Side-chain substitutions in a nanobody designed against a bacterial YcfA family protein

The target is a bacterial YcfA family protein, or possibly one domain of it: MKLPLLTGRQVLATLSRLGFIEIHRKGSHVKMKHPDGRVIVFPFHDPVDRYTLKGALQDAGIPIADFLKEIK

The starting binder is a 119-residue nanobody (VHH): QVQLQESGGGLVQSGGSLRLSCAASRNISRFLAMGWYRQAPGNQRELVASITRGGNIYYVDSVKGRFTISRDIAENTVYLQMNSLNPEDTAVYYCKGDYKEDGEYYEYWGKGTQVTVSS

Predicted complex (target, then binder):
Amino acid sequence: MKLPLLTGRQVLATLSRLGFIEIHRKGSHVKMKHPDGRVIVFPFHDPVDRYTLKGALQDAGIPIADFLKEIK
Amino acid sequence: QVQLQESGGGLVQSGGSLRLSCAASRNISRFLAMGWYRQAPGNQRELVASITRGGNIYYVDSVKGRFTISRDIAENTVYLQMNSLNPEDTAVYYCKGDYKEDGEYYEYWGKGTQVTVSS
Repeated sequence: MKLPLLTGRQVLATLSRLGFIEIHRKGSHVKMKHPDGRVIVFPFHDPVDRYTLKGALQDAGIPIADFLKEIK
Repeated sequence: QVQLQESGGGLVQSGGSLRLSCAASRNISRFLAMGWYRQAPGNQRELVASITRGGNIYYVDSVKGRFTISRDIAENTVYLQMNSLNPEDTAVYYCKGDYKEDGEYYEYWGKGTQVTVSS
């Protein structure tokens, strides 16, 4: 499963549709939290590096298939 | 200083319904998200349902189709409608609010309301 090139805004919107809320920004990084306790941090760049995004999703316990389904 | 107060718990027969309310001391439209969690004796507190400021709703699988989270901004209250209750739903139910003020993130919890489902 292959991630497309997404803007930081697109990544944020996709994670929001999965139930994550933005709780913090530090420098160029956005921290989001799911009500079940999962946390993801990713760089808010245009575009977001695909290897960085894949690693962030995996570290947060977000199945890549679930993320791909919510991309608009 | 945000305060959350749950109400609506009680004893109900299996198959029955209850509606929980969570009244907030601050405008609920300002919360990033609000949600319901529960804790049965001997278990960790677990998520039941959440609703974000933008209207995104999440339910755990065990309650999907039976529970509905909603909010009423005019009454400053978040609700959990619980239908088709079974004894496994017995727990203390807690309201949680995710709040941000002056760039700082806070989690506020109510004191909880007991729900007991008899067979």

The site on the target takes in helix residues S16 to L18, the loop residue G19, strand residues I21 to H24, K33 and H34, and loop residues P35 and D36. The starting nanobody places L32, A33, T52 and D98 around target I21, and Y37, L47 and S50 around target P35, with CDR3 reaching target I23 and K33. Numbering runs sequentially along each chain rather than following an antibody scheme.

Nothing here is measured in a lab: every structure and every outcome is a computer prediction. Each trial is compared with the parent, meaning the best design up to that point.

Trial 1 combines L32M in CDR1 with D98T in CDR3, and the pair is predicted to reduce affinity sharply. Both original residues rest on target I21, and the variant has no reliable bound pose. A more flexible chain at 32 or a branched one at 98 could disturb that packing, but the two effects cannot be separated.

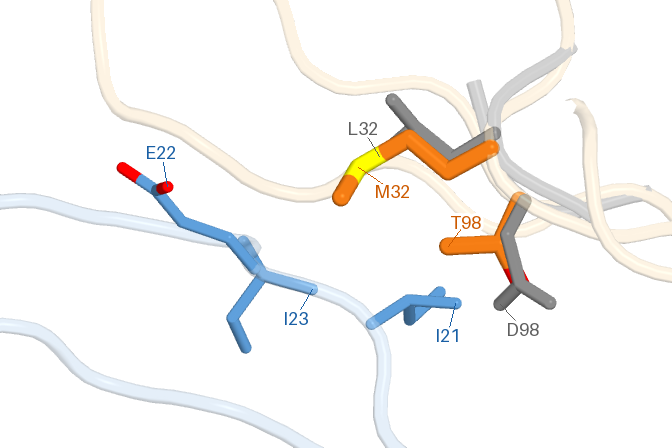
L32M and D98T overlaid on the parent's pose near target I21, E22 and I23, with old side chains gray, new ones orange and target residues blue. Only one of the repeated predictions is pictured each time, with dashes for its possible hydrogen bonds; the discussion ignores those that don't recur across predictions.

Trial 2 is E107D in CDR3, which brings a steep decline in predicted affinity. E107 forms a salt bridge with target K33, and with aspartate the complex cannot be modelled confidently. The charge is unchanged and the side chain is just one carbon shorter, so reach probably matters here.

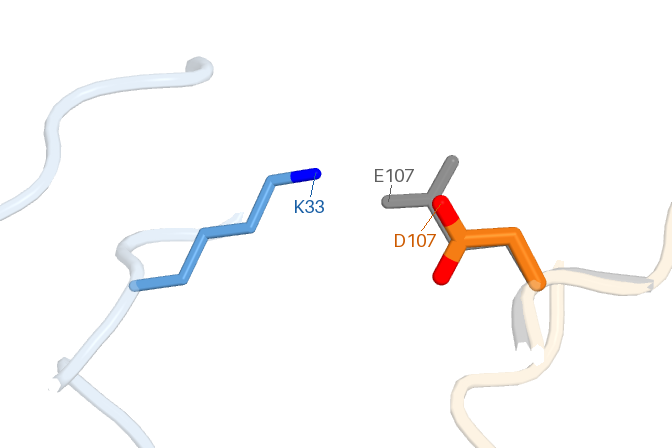
E107D overlaid on the parent's pose beside target K33.

Trial 3 makes S50H in CDR2 with K96D and Y105K in CDR3, and the variant is expected to bind much less tightly. In the parent, S50 touches target P35, K96 sits near the like-charged target K33, and Y105 lies against target I23. No dependable pose remains. Any benefit from reversing the charge at 96 may be swamped by crowding at 50 or by losing the ring at 105.

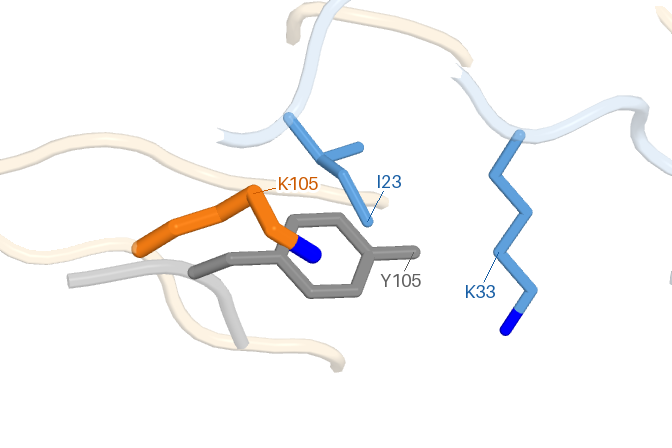
Y105K overlaid on the parent's pose with target I23 and K33.

Trial 4, with S50P and T52N in CDR2 plus K96R, seems to hurt predicted binding badly. S50 and T52 contact target P35 and I21 respectively, and the variant finds no convincing placement. Proline may distort the strand, while arginine keeps a positive charge near target K33, but no single cause is isolated.

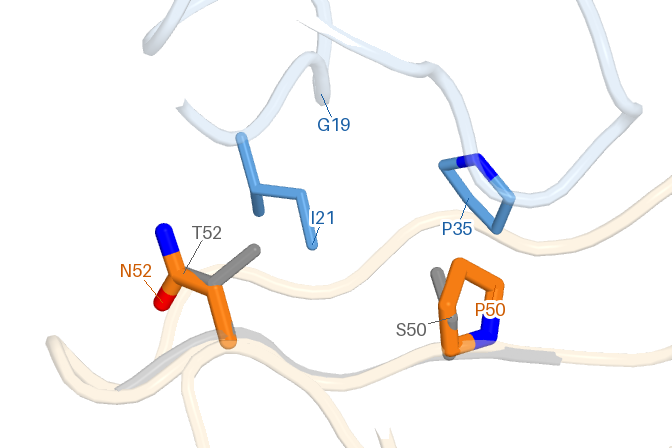
T52N and S50P overlaid on the parent's pose with target G19, I21 and P35.

Trial 5 pairs M34I in CDR1 with Y58Q in CDR2, and the variant is predicted to associate more readily than the parent. Binder position 34 has no stable target contact before or after. Y58 lies against target H34, whereas Q58 meets target G19 and P35, and the hydrogen bond from binder N56 moves from the backbone of target S16 to that of R17. The slimmer glutamine may let CDR2 settle better, though M34I could contribute from within the fold. Both substitutions are carried forward.

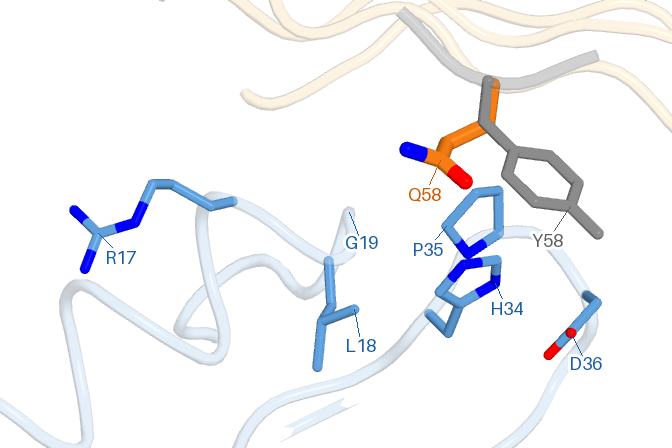
Y58Q among target R17, L18, G19, H34, P35 and D36.

Trial 6, L32Y, comes out as strongly affinity-reducing in the prediction. Leucine packs against target I21, while tyrosine leaves the binding mode uncertain. Two aliphatic side chains make a natural match, and a large ring with a hydroxyl probably does not fit the same space.

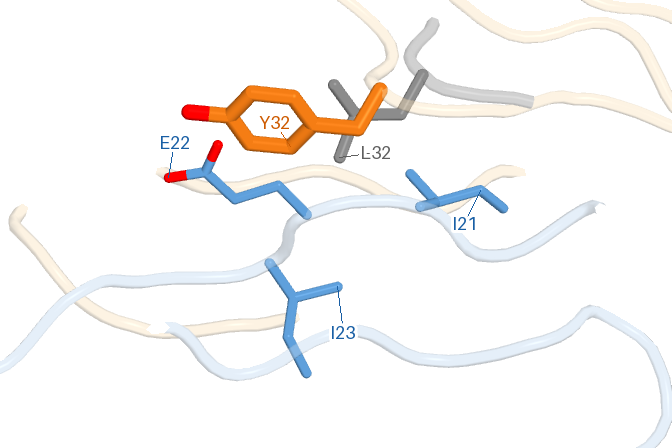
L32Y near target I21, E22 and I23.

Trial 7 is G54L in CDR2, with no real departure from the parent's predicted affinity. Neither glycine nor leucine makes a lasting target contact, so the added hydrophobic surface apparently has nothing to meet. The parent keeps G54.

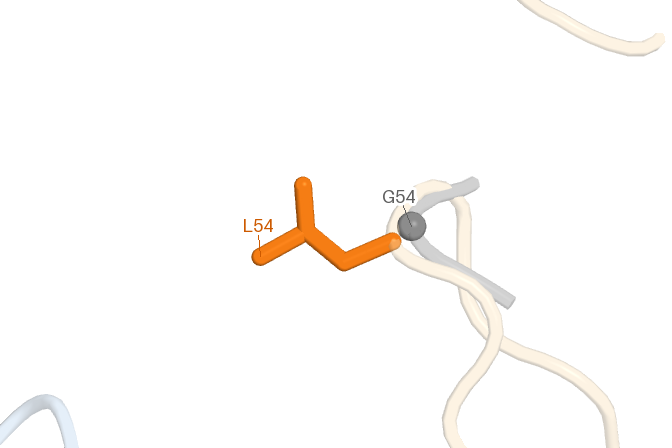
G54L, with no target residue close enough to draw.

Trial 8 makes Q58W, and the variant is modelled as binding far less tightly. Tryptophan gives up the contacts with target G19 and P35 and leans on target H34, as the original tyrosine does. Binder Y105 gains a contact with target K33, which evidently does not compensate. This suggests that a bulky aromatic at 58 seats CDR2 less well than glutamine.

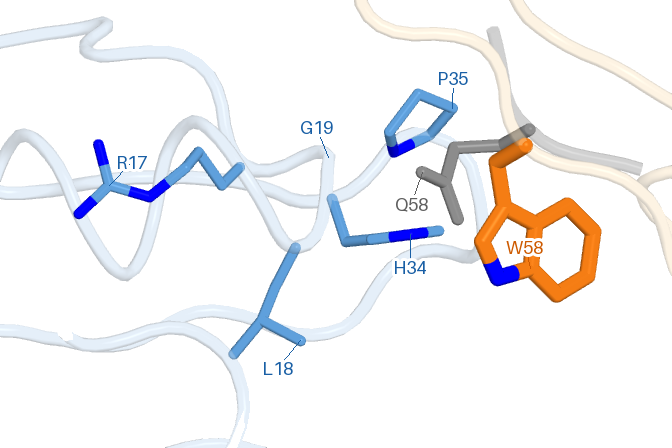
Q58W with target R17, L18, G19, H34 and P35.

Trial 9 combines L32F with E107D and looks very harmful to predicted binding. It alters both the packing on target I21 and the salt bridge to target K33, and no trustworthy pose results. E107D is damaging alone in trial 2, so this says little about phenylalanine itself.

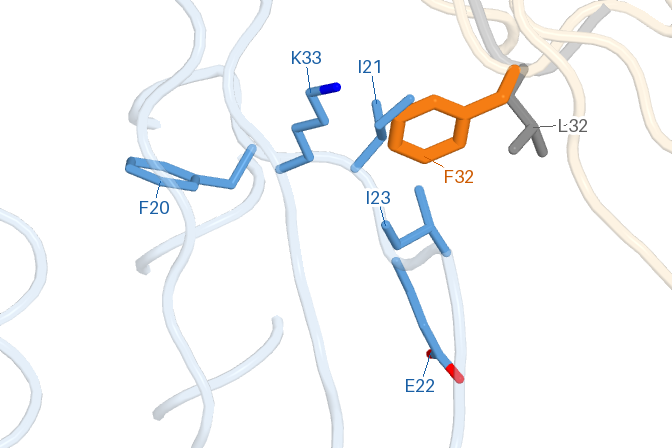
L32F overlaid on the parent's pose with target F20, I21, E22, I23 and K33.

Trial 10 is E107P, and this variant is expected to associate far less readily. The carboxylate that pairs with target K33 is gone, and so is any well-defined complex. Proline also restricts the backbone, so a change in CDR3 shape may add to the loss of charge.

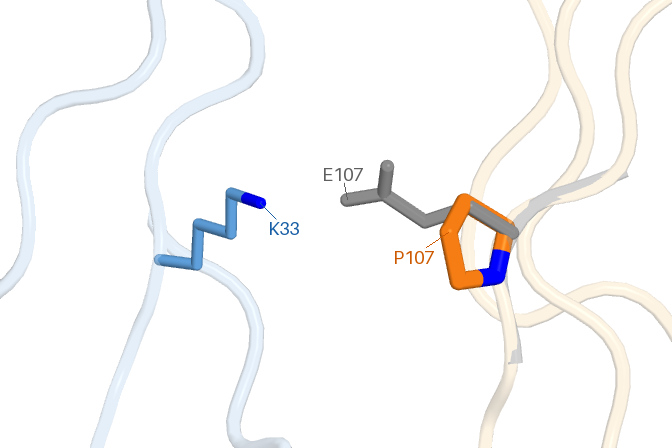
E107P overlaid on the parent's pose beside target K33.

Trial 11 makes T52F and Q58Y, which together cut predicted affinity heavily. The parent has T52 on target I21 and Q58 on target G19 and P35, while the variant cannot be placed with confidence. The starting design manages a pose with Y58, so crowding by phenylalanine at 52 is a reasonable suspect, though it is not tested alone.

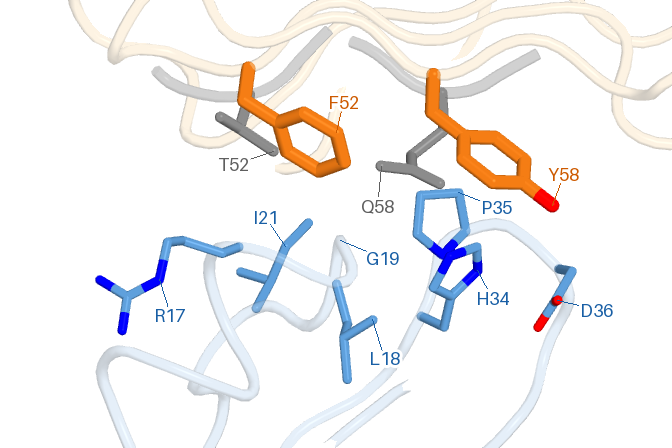
Q58Y and T52F with target R17, L18, G19, I21, H34, P35 and D36.

Trial 12 combines R30S in CDR1 with R53S and G54L in CDR2, for an improvement in predicted affinity. None of these positions holds a steady contact on either side of the change, so contacts do not explain it. G54L alone is neutral in trial 7, which points toward the arginine replacements or the combination. Shedding two positive charges might help against a target rich in lysine and arginine. All three substitutions join the parent.

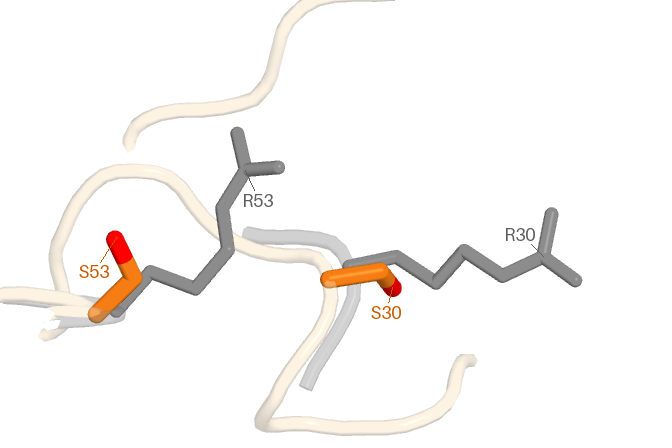
R30S and R53S, with no target residue close enough to draw.

Trial 13 tries T52N alone, and the variant is predicted to bind less tightly. Threonine packs against target I21, while asparagine only grazes target S16, F20 and I21. Threonine's compact branch, with its methyl group, is probably a better partner for isoleucine than a polar amide.

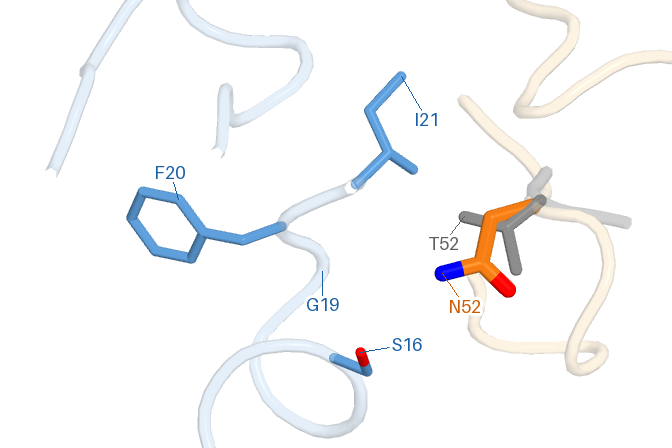
T52N with target S16, G19, F20 and I21.

Trial 14, with Q58T, Y105M and E107D, appears to damage modelled binding severely. These positions contact target G19 and P35, I23, and K33 respectively, and the variant has no credible pose. The shortened acid at 107 could account for that, leaving threonine and methionine unjudged.

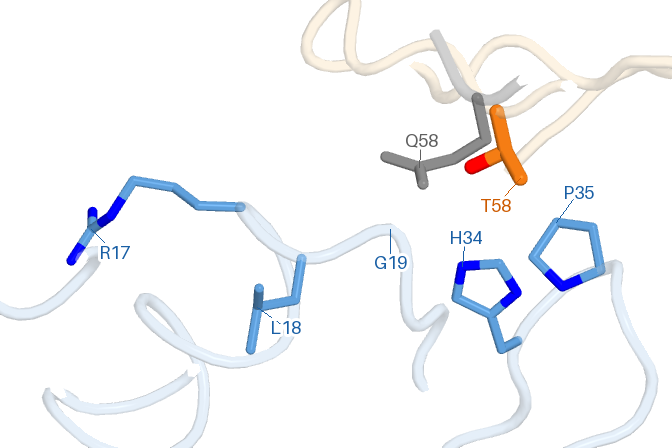
Q58T with target R17, L18, G19, H34 and P35.

Trial 15 pairs N56D in CDR2 with E107D, and association is predicted to be much less favorable. N56 hydrogen-bonds to the backbone of target R17 and E107 pairs with target K33, but the variant's placement is unresolved. Aspartate cannot donate a hydrogen bond as asparagine can, although E107D again obscures the effect at 56.

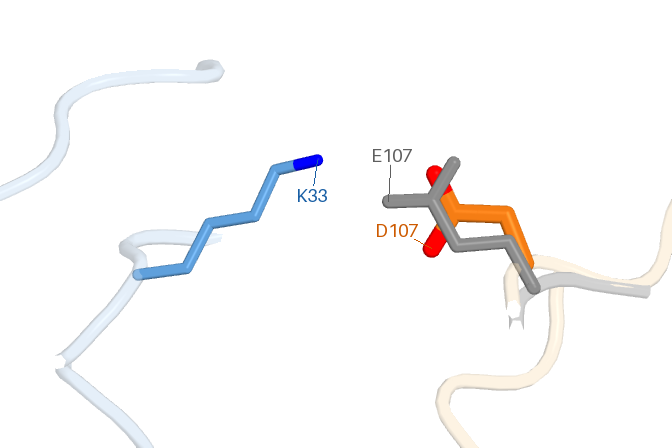
E107D overlaid on the parent's pose next to target K33.

Trial 16 is D98F, and it is predicted to enhance affinity. Aspartate touches only target I21, whereas phenylalanine spans target I21 and P35. CDR2 adjusts too: T52 gains target G19, N56 gains packing on target R17, and Q58 picks up target L18 while releasing P35. The likely benefit is that a nonpolar ring replaces a charge against two nonpolar side chains. D98F is carried forward.

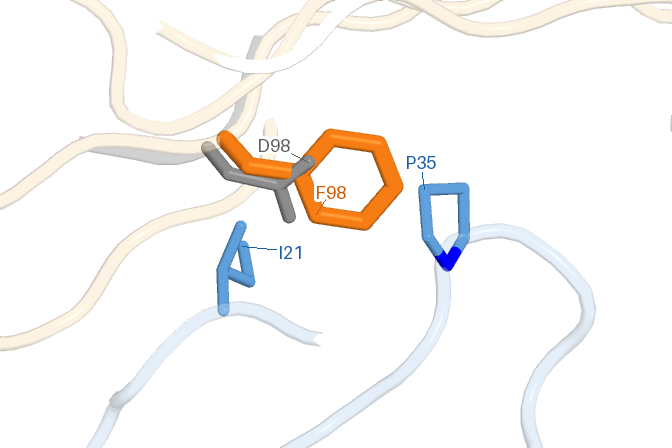
D98F with target I21 and P35.

Trial 17 makes L32F, A33T and N56S, giving a large drop in expected affinity. L32 and A33 both sit on target I21, and in this parent N56 hydrogen-bonds to the backbone of target S16 while resting on R17. The variant yields no firm pose. Extra bulk in CDR1 and a shorter side chain at 56 are both plausible causes.

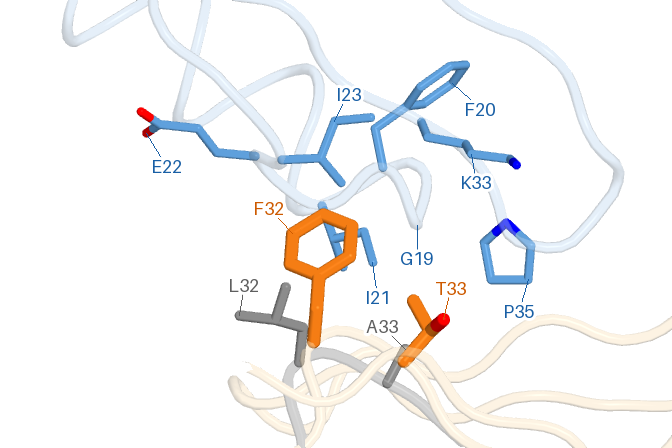
L32F and A33T overlaid on the parent's pose with target G19, F20, I21, E22, I23, K33 and P35.

Trial 18 is E107Y, and the variant is computed to bind much less tightly. Tyrosine cannot form the salt bridge with target K33, and again no reliable complex emerges. Alongside aspartate and proline, this suggests that the position needs both a negative charge and glutamate's length.

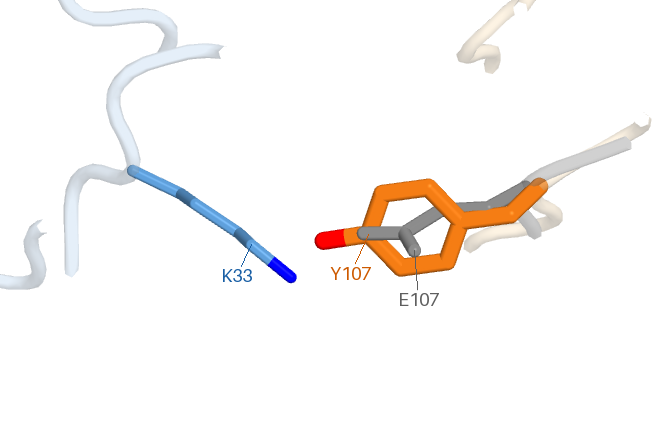
E107Y overlaid on the parent's pose beside target K33.

The best design overall is the one from trial 16, carrying R30S, M34I, R53S, G54L, Y58Q and D98F. It is predicted to bind far better than the starting nanobody, with a confidently modelled interface.

Its sequence is: QVQLQESGGGLVQSGGSLRLSCAASRNISSFLAIGWYRQAPGNQRELVASITSLGNIQYVDSVKGRFTISRDIAENTVYLQMNSLNPEDTAVYYCKGFYKEDGEYYEYWGKGTQVTVSS

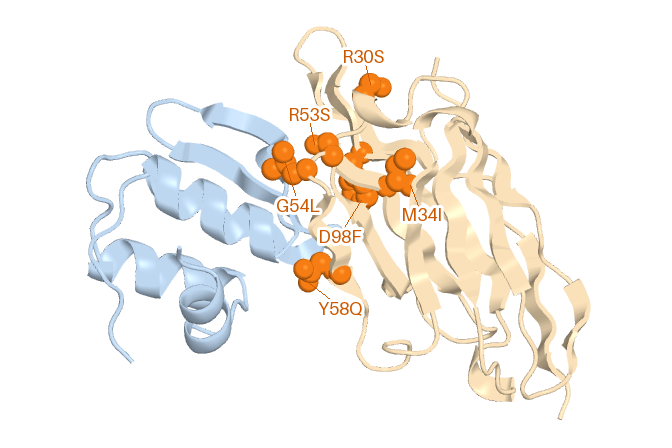
The final complex, with the target pale blue, the binder pale orange and side chains that differ from the start as orange spheres.

The predictions favor a binder that covers target I21 and P35 with closely fitted, mostly nonpolar side chains. That means leucine at 32, threonine at 52 and phenylalanine at 98, with A33 completing the cluster on I21. Around target P35, the final model keeps S50 and the framework residues L47 and Y37, the last hydrogen-bonding to its backbone. Along target I23 it keeps Y105 and a backbone hydrogen bond from K100. These supporting residues, like A33, are not tested individually.

On the polar side, the predictions favor glutamate at 107 to reach target K33, and glutamine over an aromatic at 58, beside target L18, G19 and H34. N56 stays as the hydrogen-bond partner for the target helix backbone, and less positive charge around 30 and 53 may help. They argue against shortening or neutralizing E107, and against tyrosine at 32, asparagine at 52 and tryptophan at 58. Added bulk is favored at 98, where it replaces a charge facing a nonpolar patch, but every variant with a larger side chain at 32 or 52 fares worse.